Mutations in a minibinder against a TfoX N-terminal domain

A phenylalanine in a loop of the target, a TfoX N-terminal domain-containing protein from Alphaproteobacteria, lay against all three helices of the 75-residue starting binder. All structures and outcomes were computed, not measured, and each effect reflects how a model scored the predicted interface.

Target sequence: MQRFVAPLPETREVAIMAKAEPSAFVRHIQDELSDLGPVQIDRFFGGWAYVVADKRFAVSIKDRLYFRVDQALKDALITEGCQPFTYEKGGKTVVVHRFYEAPVDCLDDRDALLHWAGRALSAEDDELRG

Starting binder: QSESEVEDAIEFAKAFLEDPEHDPEEAKYSIEYVLEEFRRFLELNDELSEEMKKKVEEVIPILEELLEAYKKKNQ

Backbone model:
Amino acid sequence: MQRFVAPLPETREVAIMAKAEPSAFVRHIQDELSDLGPVQIDRFFGGWAYVVADKRFAVSIKDRLYFRVDQALKDALITEGCQPFTYEKGGKTVVVHRFYEAPVDCLDDRDALLHWAGRALSAEDDELRG
Amino acid sequence: QSESEVEDAIEFAKAFLEDPEHDPEEAKYSIEYVLEEFRRFLELNDELSEEMKKKVEEVIPILEELLEAYKKKNQ
Repeated sequence: MQRFVAPLPETREVAIMAKAEPSAFVRHIQDELSDLGPVQIDRFFGGWAYVVADKRFAVSIKDRLYFRVDQALKDALITEGCQPFTYEKGGKTVVVHRFYEAPVDCLDDRDALLHWAGRALSAEDDELRG
Repeated sequence: QSESEVEDAIEFAKAFLEDPEHDPEEAKYSIEYVLEEFRRFLELNDELSEEMKKKVEEVIPILEELLEAYKKKNQ
């Protein structure tokens, strides 16, 4: 039986009021990154995307921050000990090579956050080596 | 709006589909938003390769079916 939801018939205003909001973590990152330009927050699968000048350069999933990398930034983040975004499929770990978690000091050092995020914003759309 | 951004969205859609603990209420809003993004990519971006169009066309019905399942849970 189809009841509803949802449509929430009653509901369009109720649905709008119940719409999920970015977390305090996401809003904090947005605010700290404002020196890069106005930061838009878009909904993204499982979380939120950060956009400056139409470039989606970072995402948050479960309140963890990941930068979209080119090869140079990927190599630098690996040197910092950062790990790529991963998920499990059929008992195997799948690696999403285009996104690496921010260095931990980005969480409480605004200059570090701006440094790495600025590099992500400037990253090229290159081919990555595995 | 580039092909690489579409590839990113597809990869995170796959990650989301495999996550058994995603929040059902969050999932509805996320799926609706991304379905609109994917439909818009197909309609407005003539620069997508045929391979990329095919990938997007394969994911859309999977997301639609999942969205319908979440709507039933919230009855």

That phenylalanine was F45. Binder F12, in helix 1, lay among target F44, F45, V59, I61, F85 and F99, while helix 2 ran past target R43. Each round was compared with the parent sequence, the best design up to that point. Mutated positions always belong to the binder.

Round 1 combined A9T, E11D, D19E and E26P. A9 had grazed target F44, F45 and R56, E11 touched V96, and D19 and E26 formed salt bridges with K62 and R43, respectively. Predicted affinity was essentially unchanged. In a shifted pose, T9 met F45 and hydrogen-bonded to R56, E19 added target Y87 and E88 to its partners, and P26 exchanged the salt bridge for contact with target A20. Gains and losses may have cancelled.

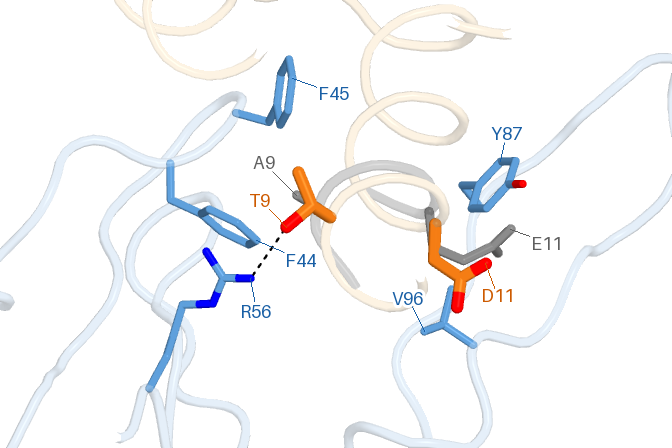
A9T and E11D near target F44, F45, R56, Y87 and V96, with old side chains gray, new ones orange and target residues blue. In every panel, a dashed line is a polar contact in that particular model; the text goes by what most predictions agree on, which may be fewer bonds.

Round 2 tested D46P, at a loop position with no stable target contact. The score held level. Proline likewise stayed clear of the target, which probably explains the tolerance.

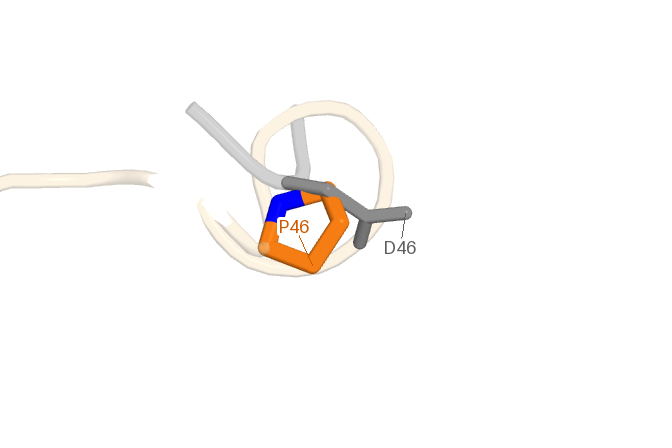
D46P, with no target residue near enough to draw.

Round 3 introduced S4W, D8S, D19E and S30A. S4 had hydrogen-bonded to target R68 and D125, D8 paired with R68 and touched F99, D19 paired with K62, and S30 rested on R43. A large predicted loss followed, and the binder could not be placed reliably. Disrupting both links to R68 was a plausible cause, although no mutation was isolated.

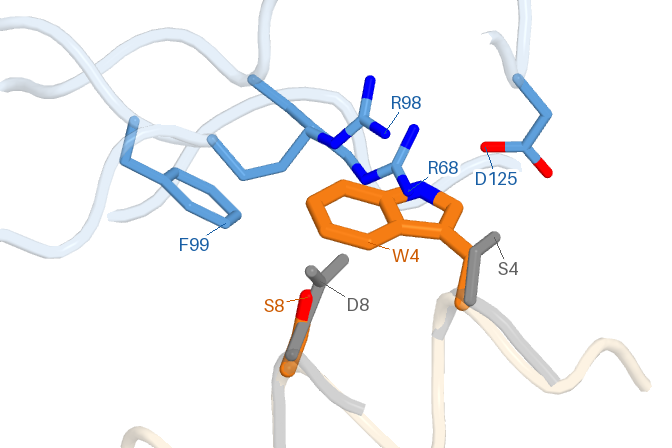
S4W and D8S, laid onto the parent pose, near target R68, R98, F99 and D125.

In round 4, Y33D replaced a helix 2 tyrosine lying against target R43. Predicted binding was about as strong as before. D33 formed a salt bridge with that arginine, perhaps compensating for the ring.

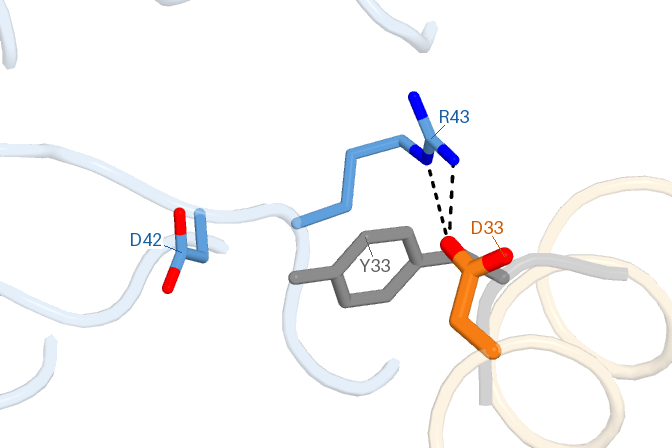
Y33D beside target D42 and R43.

Round 5 made D8N, altering the helix 1 aspartate that paired with target R68 and touched F99. Predicted affinity fell. Asparagine kept the F99 contact but lost the salt bridge. Because the two side chains are similar in size, the charge probably mattered.

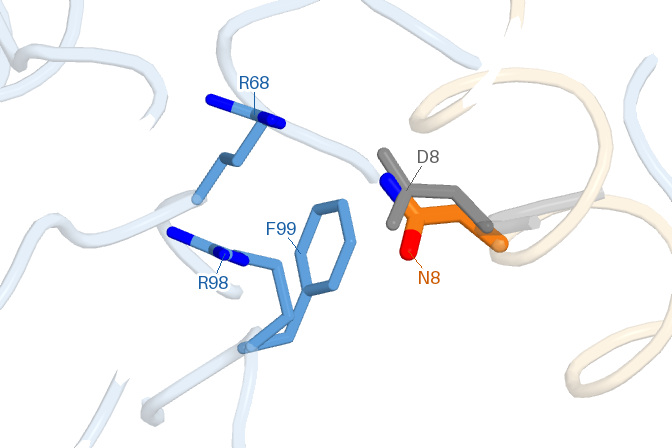
D8N with target R68, R98 and F99.

Round 6 applied V34A to a helix 2 residue touching target F45. This variant was superior by the score and became the parent sequence. A34 still met F45, binder A9 now settled against it, binder F16 reached target G46, and binder L63 lost its contact with F45. The smaller side chain may have let the ring seat better between helices 1 and 2.

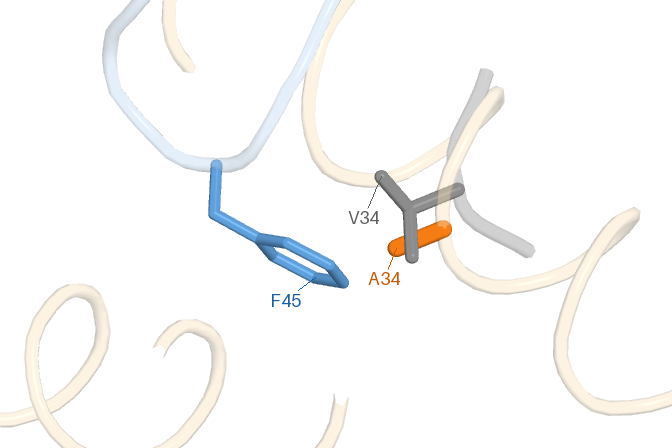
V34A next to target F45.

Round 7 brought together A15Q, F16L, E26Q and E37S. A15 had touched target F85 and Y87, F16 lay on F45 and G46, E26 paired with R43, and E37 had no consistent partner. There was no clear predicted change. Q15 kept both aromatic neighbours, L16 only brushed G46, and Q26 turned to target A20. Binder E21 gained a salt bridge with R43, possibly offsetting the one lost.

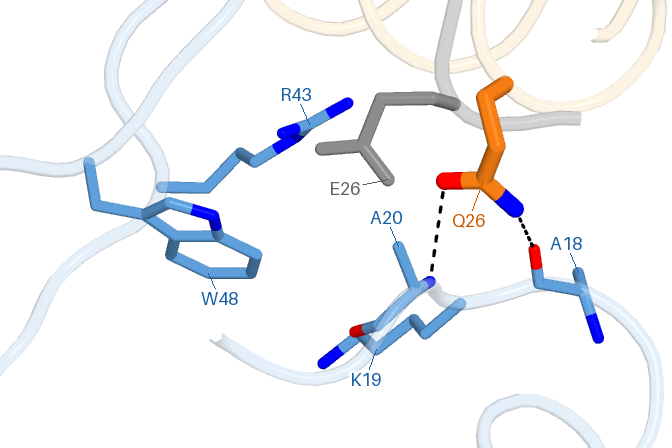
E26Q among target A18, K19, A20, R43 and W48.

Round 8 comprised F16Y, D19N, E32N and L35I. F16 had contacted target F45 and G46, and D19 paired with K62, whereas E32 and L35 lacked lasting contacts. Predicted binding was stronger, and all four mutations were carried forward. Y16 preserved the ring's contacts, N19 only skimmed K62, and binder E21 engaged target R43 and G46. Credit could not be assigned to any one mutation, but the K62 salt bridge appeared dispensable.

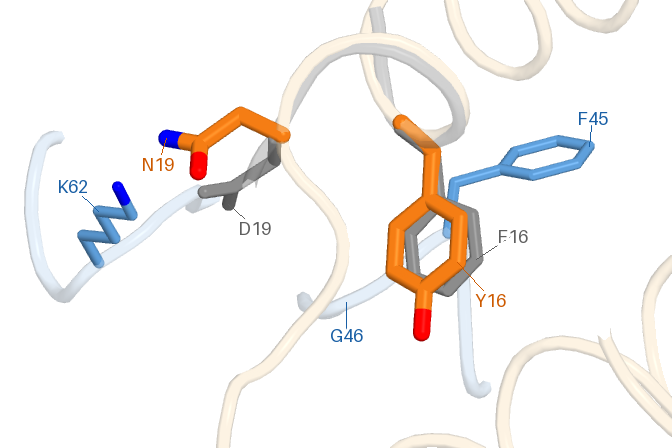
F16Y and D19N near target F45, G46 and K62.

In round 9, D8E lengthened the acidic side chain that engaged target R68 and F99. Predicted affinity fell sharply. E8 formed salt bridges with both R68 and R98 but approached the like-charged target D125. Binder A13 lost F45, and binder E21 lost R43 and G46. Repulsion and a disturbed fit may have outweighed the added pairing.

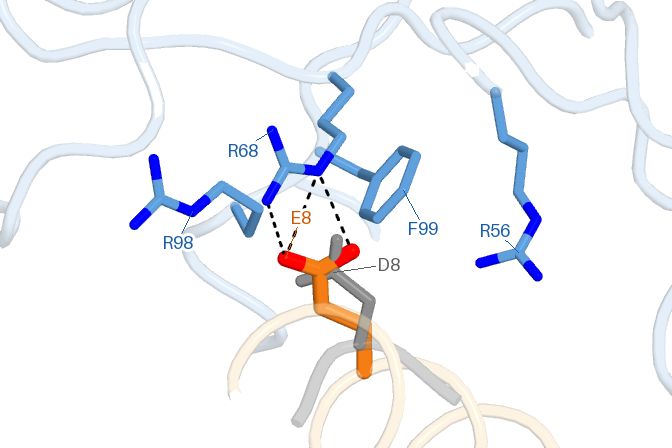
D8E with target R56, R68, R98 and F99.

Round 10 joined E5Y, D8I, Y16N and S30Q. The backbone of E5 had hydrogen-bonded to target R56, D8 engaged R68 and F99, Y16 lay on F45 and G46, and S30 hydrogen-bonded to R43. The variant was far inferior by the score, and its placement was uncertain. Losing the aspartate may have contributed, as may losing the ring beside F45.

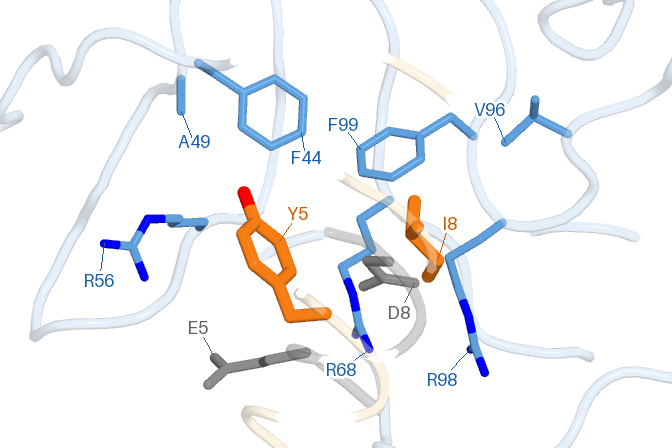
D8I and E5Y near target F44, R56, R68, R98 and F99.

Round 11 used A13G to remove a helix 1 methyl group resting on target F45. The result was a predicted loss. G13 hardly reached the ring, and binder A9 lost contact with it too. The methyl probably supplied useful packing, and glycine may also have loosened the helix.

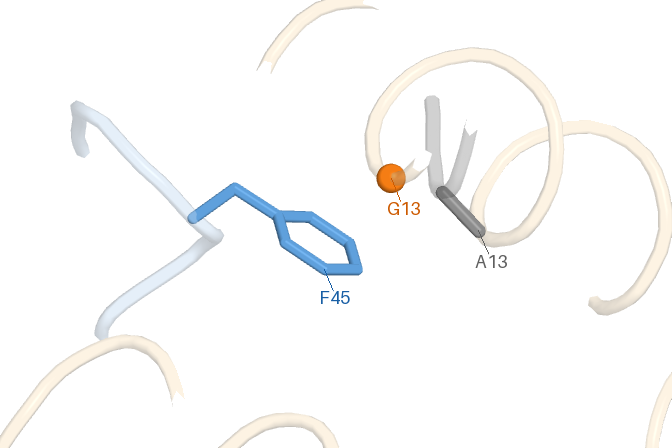
A13G next to target F45.

Round 12 combined A13I, A15G, Y33W and A34F. A13 and A34 had flanked target F45, A15 touched F85 and Y87, and Y33 lay on R43. Predicted binding was much weaker, with no dependable model of the complex. The larger residues at 13 and 34 could have crowded F45, though the other mutations may have shared responsibility.

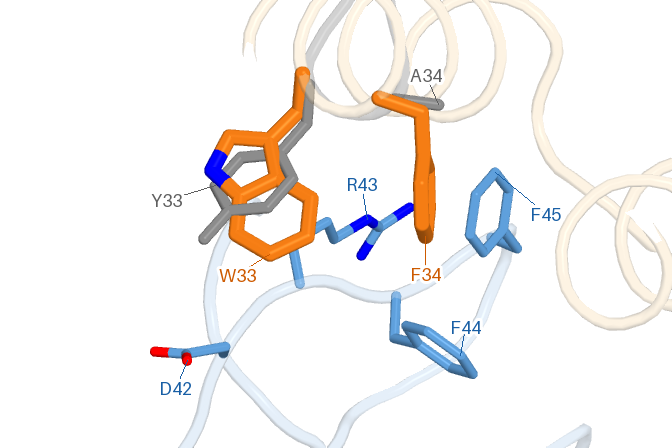
Y33W and A34F, laid onto the parent pose, near target D42, R43, F44 and F45.

Round 13 made Y33E, at the tyrosine against target R43. Predicted affinity scarcely moved. E33 found no steady partner. Together with Y33D, this suggested that the position contributed little, with or without a salt bridge.

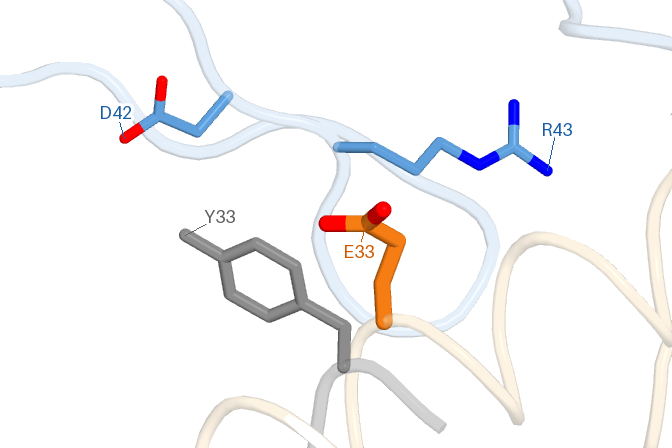
Y33E beside target D42 and R43.

In round 14, D8F put an aromatic ring in place of the aspartate beside target R68 and F99. The predicted loss was large, and no trustworthy binding arrangement emerged. Phenylalanine cannot form the salt bridge and was probably too bulky as well.

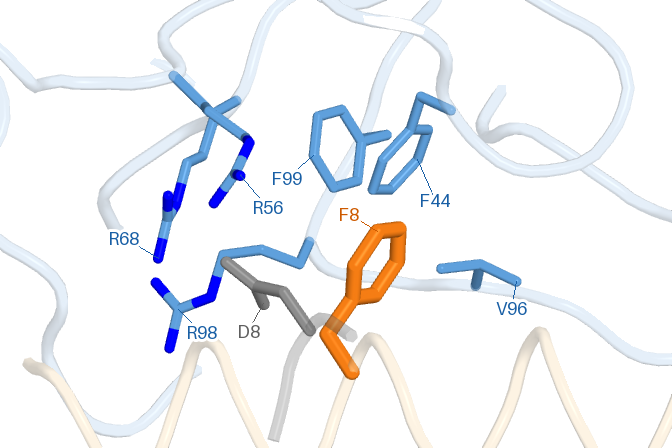
D8F among target F44, R56, R68, V96, R98 and F99.

Round 15 tested E37M, at a helix 2 position without a persistent target contact. Predicted affinity rose, and the variant became the parent sequence. The pose shifted, M37 lay against target F45, and binder Y16 left target G46. A flexible, nonpolar side chain likely covered more of the ring than glutamate had.

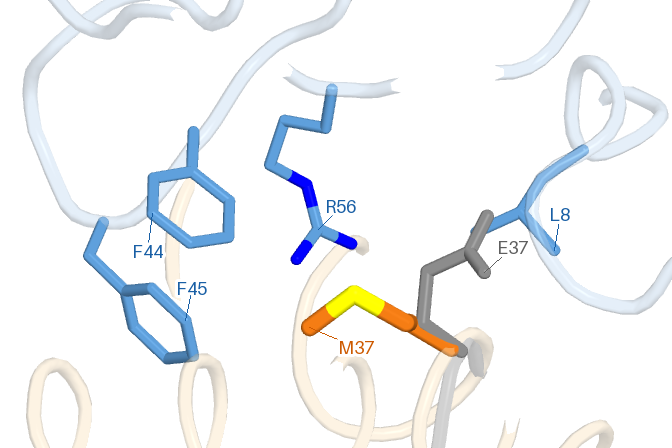
E37M, with the old binder laid onto the new pose, near target L8, F44, F45 and R56.

Round 16 introduced E5R, K14R, E18L and N32I. E5 had made its backbone hydrogen bond to target R56, K14 grazed Y87, E18 touched Y87 and K89, and N32 brushed target E13. The variant proved far inferior by the score. R5 kept the hydrogen bond but placed a positive charge near R56. The pose moved, separating binder A15 from target F85 and binder E21 from R43 and G46. Repulsion may have contributed, and new nonpolar contacts by L18 and I32 apparently did not compensate.

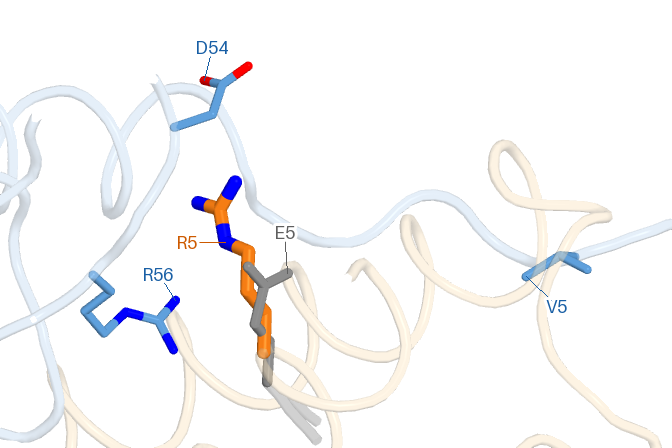
E5R near target V5, D54 and R56.

Round 17 applied D8E to the current parent sequence, in which D8 still engaged target R68 and F99. Predicted binding was weaker. E8 formed salt bridges with R56, R68 and R98, yet again sat near target D125. As in round 9, extra pairing seemed unable to make up for the longer side chain's placement.

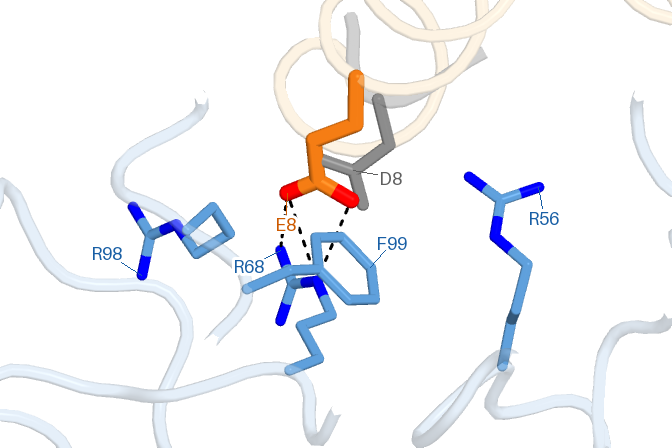
D8E in the later parent, with target R56, R68, R98 and F99.

The best design overall came from round 15 and carried F16Y, D19N, E32N, V34A, L35I and E37M. It was far superior to the start by the score, and its interface was predicted with confidence.

Final binder: QSESEVEDAIEFAKAYLENPEHDPEEAKYSINYAIEMFRRFLELNDELSEEMKKKVEEVIPILEELLEAYKKKNQ

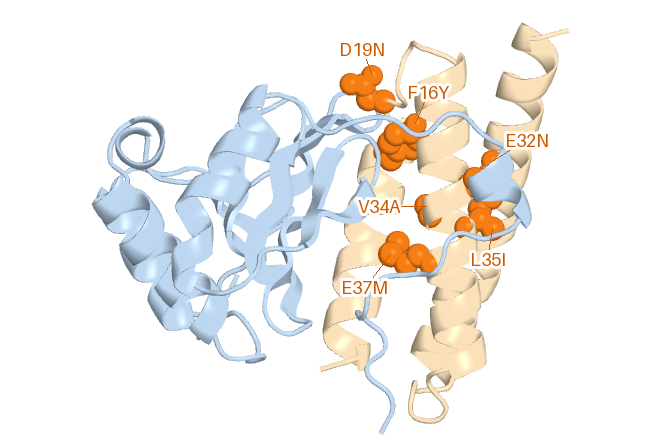
The final complex, with the target pale blue, the binder pale orange and side chains that differ from the start as orange spheres.

The predictions favored a close, largely nonpolar enclosure of target F45, with alanine at binder positions 13 and 34 and methionine at 37, alongside F12, Y16 and F38. Binder F12 also spanned the wider hydrophobic patch, although it was never varied. At position 8 they favored aspartate, short and negatively charged, facing target R68, with binder S4 hydrogen-bonding nearby. Target R43 was met by binder E21, E26 and S30, while position 33 tolerated either acidic residue. The clearest things to avoid were a neutral or longer residue at 8 and glycine at 13. Bulk at 13 and 34 and a positive charge at 5, near target R56, were also suspect, but were tested only in combinations.